User: How does this starting nanobody sit on its target, a Streptomyces protein of the nitroreductase/quinone reductase family?

Target: MLLTYTGRKSGRRITIPVGYFDWEPGTVLASTFAHSTWIPNLRTGPTGRLRIRGRDYEAVPTVIEDHTAITELLGVFADRKSPREAKMVGLPGDRKPTPEELHEAGAPRRFVLFQLQT

Starting design: QVQLVESGGGSVQAGGSLRLSCAASGNTISDYMMGWFRQAPGKEREGVAALVPEYGITYYADSVKGRFTVSLDNAKNTVYLQMNSLKPEDTALYYCAAALFWDGDGWTYLEQYNYWGQGTQVTVSA

A model of the two together, with the target as the first chain:
Amino acid sequence: MLLTYTGRKSGRRITIPVGYFDWEPGTVLASTFAHSTWIPNLRTGPTGRLRIRGRDYEAVPTVIEDHTAITELLGVFADRKSPREAKMVGLPGDRKPTPEELHEAGAPRRFVLFQLQT
Amino acid sequence: QVQLVESGGGSVQAGGSLRLSCAASGNTISDYMMGWFRQAPGKEREGVAALVPEYGITYYADSVKGRFTVSLDNAKNTVYLQMNSLKPEDTALYYCAAALFWDGDGWTYLEQYNYWGQGTQVTVSA
């Protein structure tokens, strides 16, 4: 997807390509790493704009950065997603991850749940 | 799984040109972020260029902007790095890399890339 947000310091509109997963109906899940430069801009700016499969959406972000919440999210992710998708977030694709593996995969990562506005 | 094979390395004089190729097999590169990295002896591996094929978005290190161009040939499942106006400081082992799940802003972040080639040597003499 393409994510457009307003830079905190510059006030400029910035567009970046970001990988995502379909999640609950009307939502998408994005992931990045703990040193992401765009996550802080989602807390202080207007709603993000997403371009997904050629369509534009206003989206309400929920940043997921608590390590317990991330570990729980990855547990749900592993149950819902394919082996290939599990590997995308640093999980084993061929078996159920252990609690230690969920914690380790989540430690360098941050997640954002975007609720799409129709 | 994707396998990456680099080619096109060699020795050239300063001011010369080379084109590196990264042939991918297994999966189409349009689903990935593709990166070029380099490592000089005794230095850390650094980002050179990246391409997000889905959107045609490119990134370049400041040290190579205006001299290097990343491009793609979907029919050949191949990414190219055109290197012009080569300098002795461009001497390095050059790697191709592919990321399954990507943040374009973090294109220099090595941990994003799941698949790596073995590298091709570029040597630029004064």
């Amino acid at each position: 997807m393409l994510l457009t947000y307003t830079g905190r310091k510059s006030g400029r509109r910035i567009t970046i390509p970001v990988g995502y997963f379909d999640w609950e109906p009307g939502t998408v899940l994005a992931s990045t790493f703990a040193h992401s430069t765009w996550i802080p801009n989602l807390r202080t700016g207007p709603t993000g704009r997403l371009r997904i499969r050629g369509r534009d959406y206003e989206a309400v972000p929920t940043v997921i950065e608590d390590h317990t919440a991330i570990t729980e999210l990855l547990g749900v992710f592993a149950d819902r997603k394919s082996p290939r998708e599990a590997k995308m977030v640093g999980l084993p694709g061929d078996r159920k991850p252990t609690p230690e593996e969920l914690h380790e995969a989540g430690a360098p990562r941050r997640f954002v749940l975007f609720q799409l506005q129709t | 799984q994707v396998q990456l094979v680099e080619s096109g390395g060699g020795s050239v004089q300063a001011g010369g040109s080379l084109r590196l190729s990264c042939a991918a097999s297994g999966n189409t590169i349009s689903d990935y972020m593709m990166g070029w990295f380099r490592q000089a002896p005794g230095k850390e591996r650094e980002g050179v260029a990246a391409l997000v094929p889905e959107y045609g978005i490119t990134y370049y290190a400041d040290s190579v902007k205006g001299r290097f161009t990343v491009s793609l040939d979907n029919a050949k499942n191949t990414v190219y790095l055109q290197m012009n106006s080569l300098k002795p400081e461009d001497t390095a082992l050059y790697y191709c890399a592919a990321a399954l799940f990507w943040d374009g802003d973090g294109w220099t972040y090595l941990e994003q890339y799941n698949y790596w080639g073995q590298g091709t040597q570029v040597t630029v003499s004064a």

Reply: All structures and binding effects here are computed, not measured. Numbering runs sequentially along each chain, without an antibody scheme.

The binder's CDR3 lies along a target strand, with W102 and G104 making backbone hydrogen bonds to target G19 and P17. Binder F101 rests against target G19, Y20, F21, S31 and M88, while Y109 and Q112 meet target F33. From CDR2, V52, Y55 and I57 gather around target P17.

User: What does Y55F/Y109E/Q112P do?

Reply: It comes out behind the starting design in the prediction. Binder F55 keeps its packing but lacks the hydroxyl that bonds to the target's M1 backbone. E109 touches target H35 but loses F33, which P112 still contacts. Either loss could contribute.

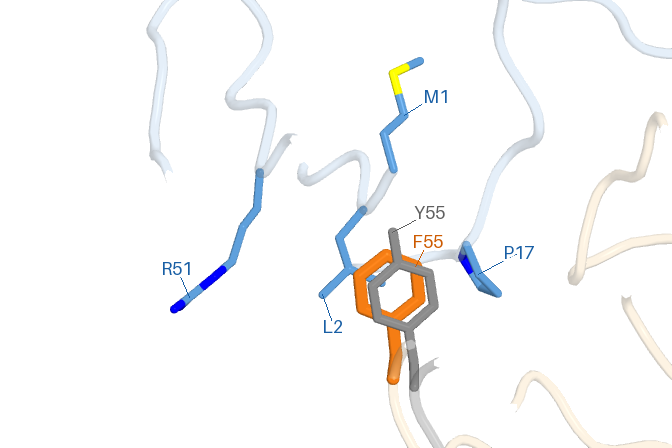
Y55F near target M1, L2 and P17, with the old side chain gray, the new one orange and target residues blue. Only one of the repeated predictions is pictured each time, with dashes for its possible hydrogen bonds; the discussion ignores those that don't recur across predictions.

User: What about L100Q/D105T?

Reply: The pair is predicted to be tolerated, with little net change, and the starting design remains the current lead. Binder Q100 contacts target M88 as leucine does. T105 stays against target I16 but gives up the hydrogen bond to T37, suggesting that this bond is dispensable here.

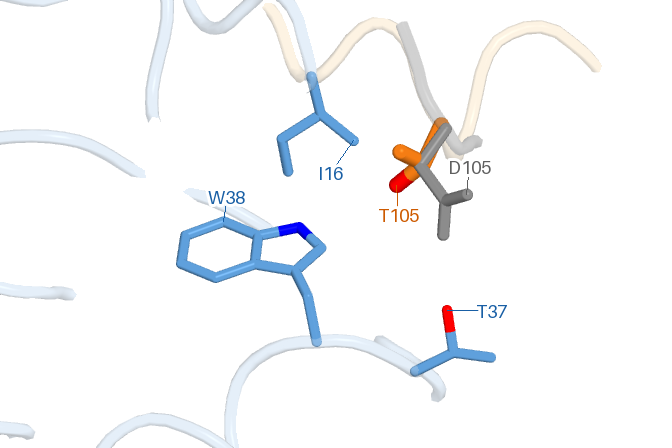
D105T beside target I16, T37 and W38.

User: And Y55H/I57T?

Reply: Computed binding goes down. Binder H55 still touches target M1, L2 and P17, and T57 still touches P17, but the hydrogen bond to M1 disappears. Smaller, more polar side chains may cover this hydrophobic patch less well.

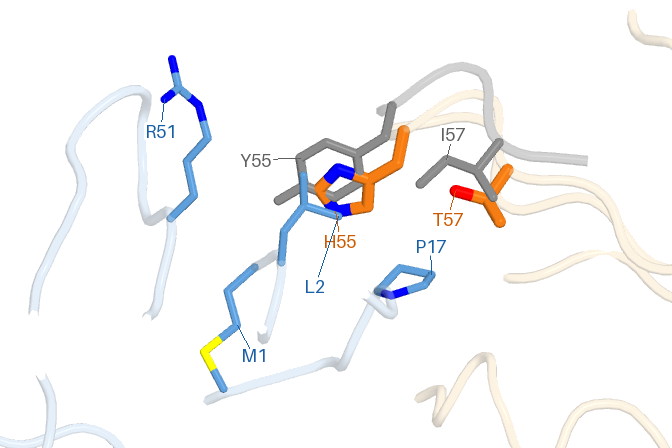
Y55H/I57T around target M1, L2 and P17.

User: How does Y55I fare alone?

Reply: It is predicted to be severely damaging. Binder I55 retains target L2 and P17 but loses both packing and hydrogen bonding with M1. Hydrophobicity alone seems insufficient: tyrosine's long ring and terminal hydroxyl probably both matter.

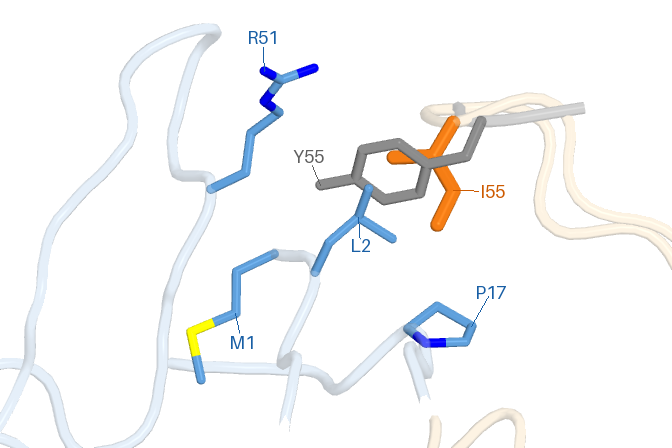
Y55I with target M1, L2, P17 and R51.

User: What happens with L100E/F101Y?

Reply: This design comes out ahead in the prediction and becomes the current lead. Binder E100 keeps the contact with target M88 and adds a salt bridge to R84. Y101 preserves phenylalanine's packing and gains hydrogen bonds to the backbone of target G19 and S31. Both add polar partners without sacrificing packing, a plausible source of the gain, though their shares cannot be separated.

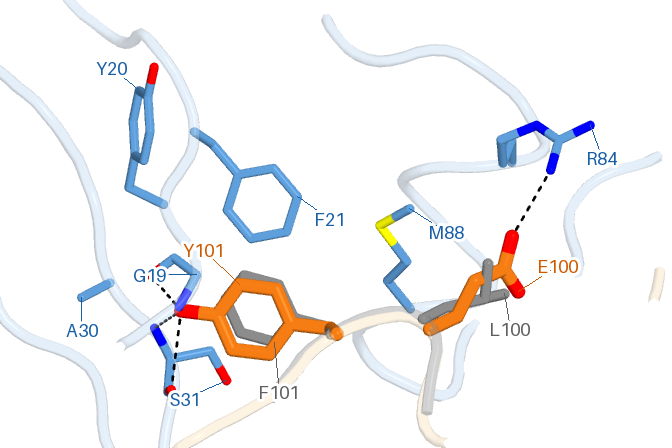
L100E/F101Y among target G19, S31, R84 and M88.

User: What does D103V do on that background?

Reply: Computed binding falls. The binder's aspartate hydrogen-bonds to target T32 and W38. Valine packs against both, but its side chain cannot accept hydrogen bonds. Neighboring D105 trades its bond to target T37 for bonds to S36 and W38, apparently without making up the loss.

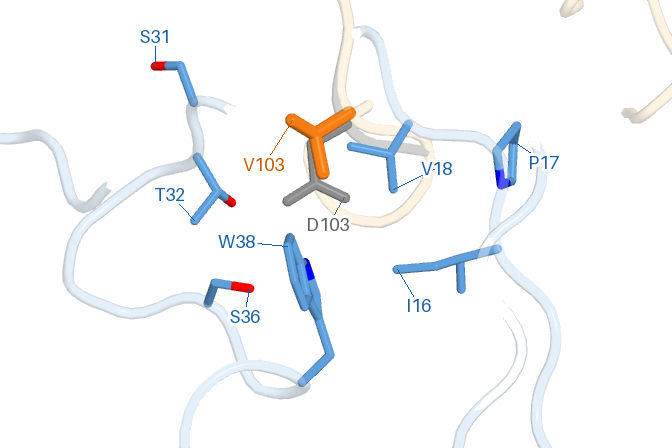
D103V near target V18, T32 and W38.

User: How about Y55Q/I57W/E111V?

Reply: The prediction puts it far behind the current lead. Binder Q55 loses target M1 and P17 and only grazes L2 and R51. W57 spreads from target P17 onto L2 and T15, and V111 settles against F33. These additions seem unable to replace the tyrosine, though they may carry costs themselves.

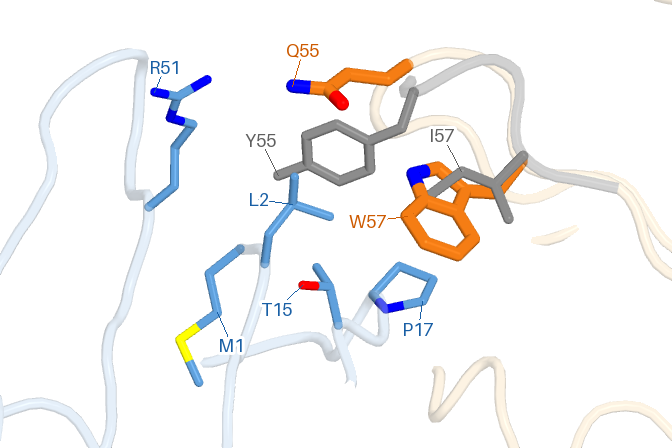
Y55Q/I57W beside target M1, L2, T15 and P17.

User: And E100F/G104A?

Reply: Computed binding drops sharply. Binder F100 lies against target K87 and M88, giving up the R84 salt bridge. A104 keeps the backbone bond to target P17 and adds packing there. The lost charge pair may contribute, but uncharged residues at 100 serve in earlier designs, so the bulky ring or the added methyl may also fit poorly.

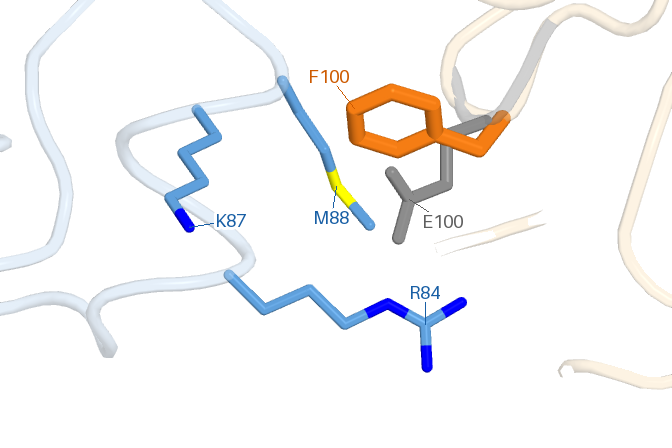
E100F with target R84, K87 and M88.

User: What comes of D103G/D105E/Y109S?

Reply: It is predicted to be very damaging, and no reliable pose emerges. In the current lead, binder D103 bonds to target T32 and W38, D105 bonds to T37, and Y109 covers F33 and H35. Removing one side chain, lengthening another and shrinking the third may disturb too much of CDR3's grip.

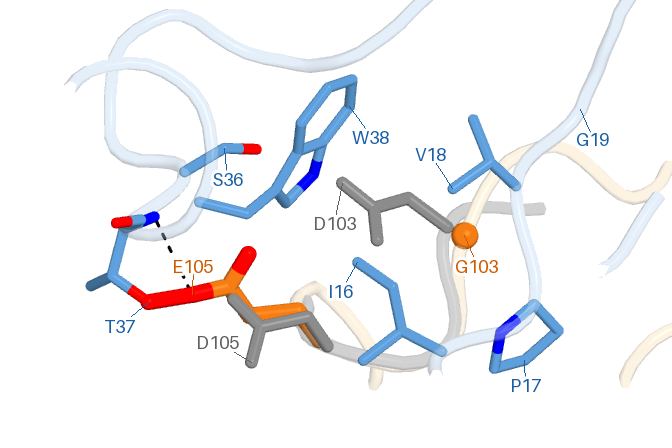
D103G/D105E near target S36, T37 and W38.

User: What about Y59F?

Reply: Computed binding is essentially unchanged, so the current lead stays. Either ring at binder position 59 rests on target P17, and the hydroxyl appears to add little there.

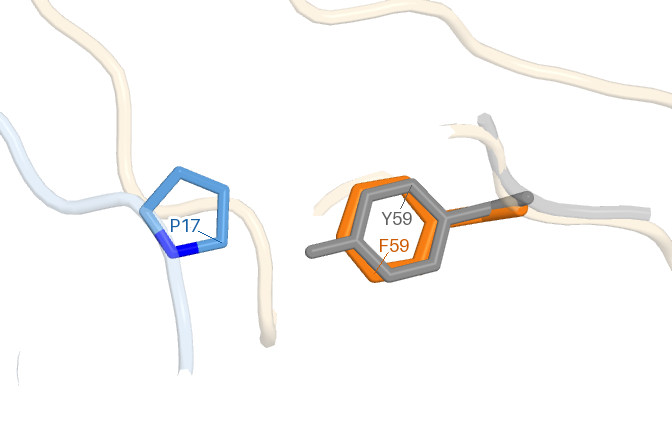
Y59F next to target P17.

User: How does W102G/E111D do?

Reply: It lands far behind in the prediction. Binder G102 keeps the backbone bond to target G19 but loses tryptophan's packing on P17, V18 and G19. D111 contacts target F33, which glutamate only brushes. Glycine's lost surface and added flexibility are likely costs, although the substitution is not isolated.

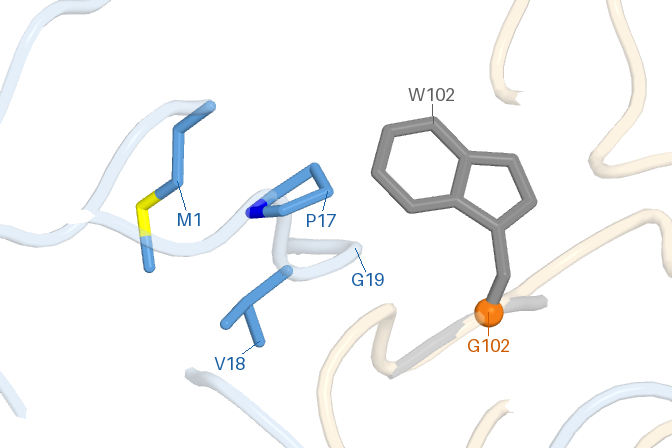
W102G along target P17, V18 and G19.

User: What is the effect of T28D/G106I/N114D?

Reply: Computed binding goes up, making this the current lead. Binder I106 packs against target F33 and H35, where glycine makes no lasting contact. A branched hydrophobic side chain suits those rings and is the most visible explanation. Binder positions 28 and 114 lack steady target contacts before and after, but indirect effects remain possible.

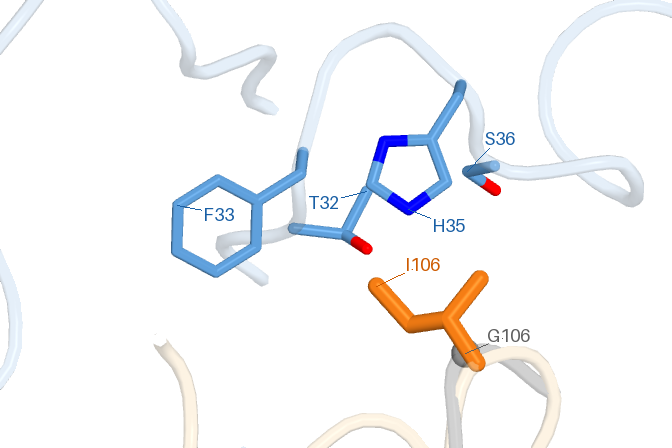
G106I beside target T32, F33, H35 and S36.

User: And Y32I/Y55S/Y109Q?

Reply: This design falls far behind in the prediction, with no dependable placement on the target. Binder Y32 only skims target R84 in the current lead, but Y55 holds M1, L2 and P17, and Y109 covers F33 and H35. Losing rings at both patches probably matters most.

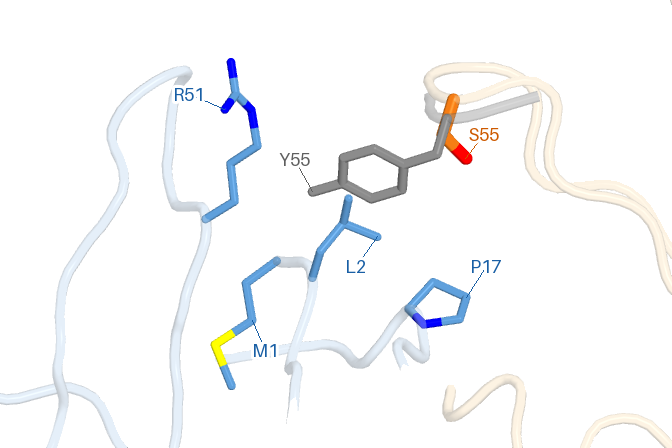
Y55S overlaid on the earlier design's pose, near target M1, L2 and P17.

User: What does V52I/Y109W give?

Reply: The pair is predicted to be damaging. Binder I52 still meets target P17, and W109 still meets F33 and H35. Both side chains grow without finding new partners, and the contacts do not explain the decline.

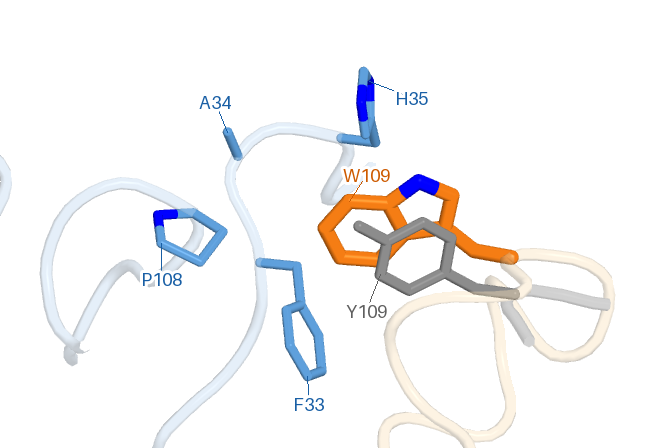
Y109W with target F33, A34 and H35.

User: How about E100K/Y109I?

Reply: Computed binding goes down steeply. Binder K100 retains target M88 but loses the salt bridge, and its positive charge may be repelled by R84. I109 keeps target H35 but loses F33. Either substitution could account for much of the drop.

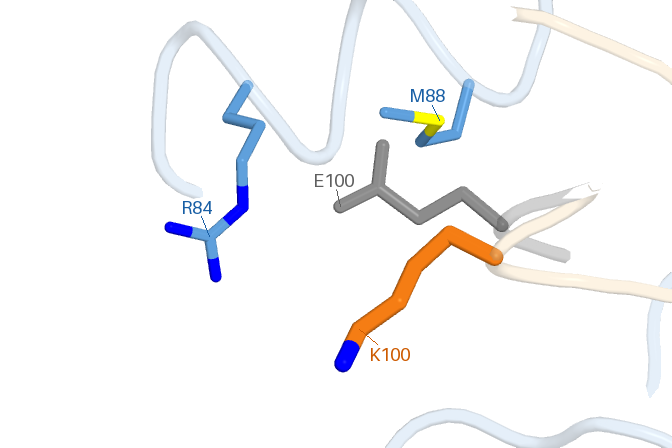
E100K near target R84 and M88.

User: What happens with G104L/Y109I?

Reply: It is predicted to be highly damaging, and the pose becomes uncertain. Binder G104 normally bonds to the target's P17 backbone, where leucine might crowd the close approach. The design also removes the binder's Y109 ring from target F33 and H35, so blame cannot be assigned.

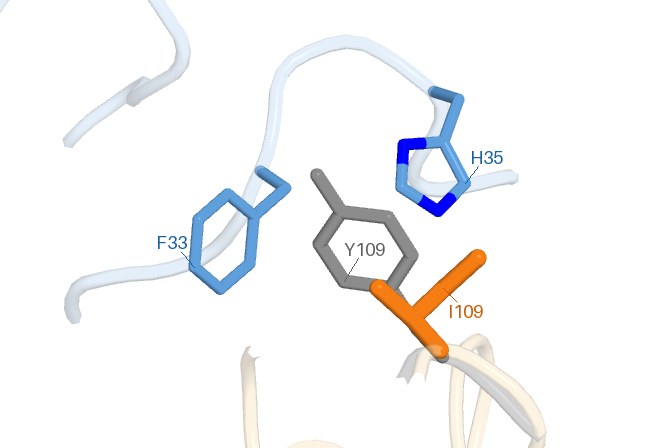
Y109I overlaid on the earlier design's pose, beside target F33 and H35.

User: What about W102Y?

Reply: This substitution is predicted to be advantageous and joins the current lead. In the preceding lead, W102 no longer shows its earlier packing, only the backbone bond to target G19. Y102 keeps that bond and packs on target P17, while binder D103 gains a hydrogen bond to target S36. The smaller ring may let the loop seat better.

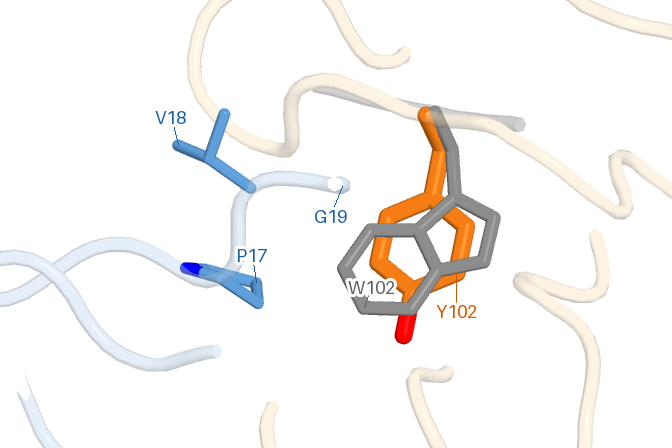
W102Y along target P17, V18 and G19.

User: And I29V/D31E?

Reply: The prediction shows about the same binding, and the pair is not carried forward. Neither CDR1 position has a persistent target contact before or after, consistent with such conservative substitutions mattering little.

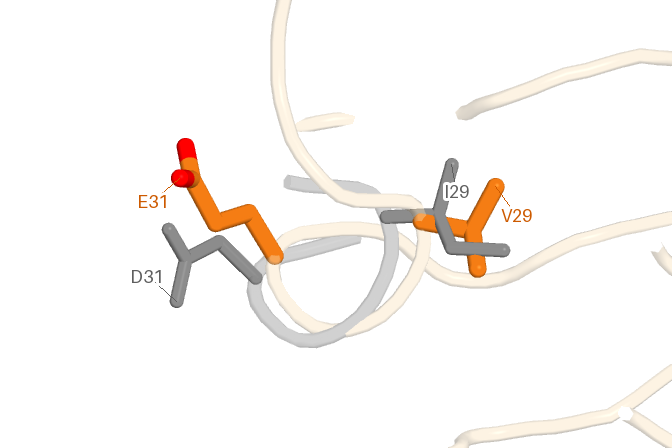
I29V/D31E, with no target residue close enough to be drawn.

User: Which design is best overall?

Reply: The one carrying T28D/L100E/F101Y/W102Y/G106I/N114D. It comes out far ahead of the start in the prediction, with a confidently modelled interface.

Final design: QVQLVESGGGSVQAGGSLRLSCAASGNDISDYMMGWFRQAPGKEREGVAALVPEYGITYYADSVKGRFTVSLDNAKNTVYLQMNSLKPEDTALYYCAAAEYYDGDIWTYLEQYDYWGQGTQVTVSA

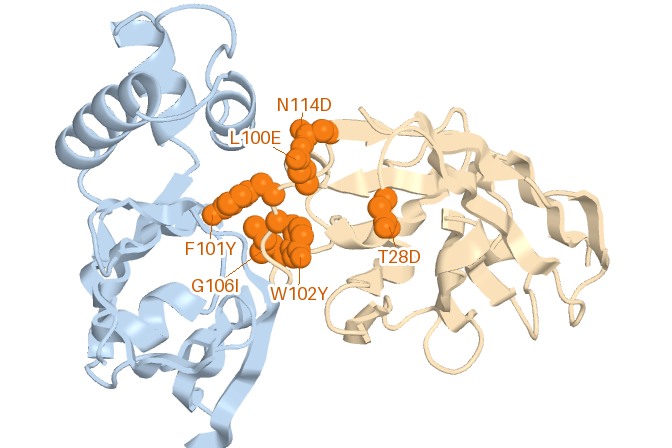
The final complex, with the target pale blue, the binder pale orange and side chains that differ from the start as orange spheres.

User: What does this target want from a binder?

Reply: The predictions favor a CDR3 whose backbone pairs with target P17 and G19, with tyrosine at binder position 102 and glycine at 104. Beside that strand, they favor an acid at 100 facing target R84 and a tyrosine at 101 that both packs and hydrogen-bonds. Binder D103 supplies acceptors for target T32, S36 and W38, while D105 appears more negotiable. Target F33 and H35 suit a hydrophobic side chain at binder 106 alongside Y109. In CDR2, Y55 is the key residue, spanning target M1, L2 and P17 with support from V52 and I57.

The predictions most directly discourage Y55I and D103V, which each lose hydrogen bonds. Evidence from combined substitutions also argues against a positive charge or bulky ring at binder 100, glycine at 102, anything larger than glycine at 104, and replacing either Y55 or Y109.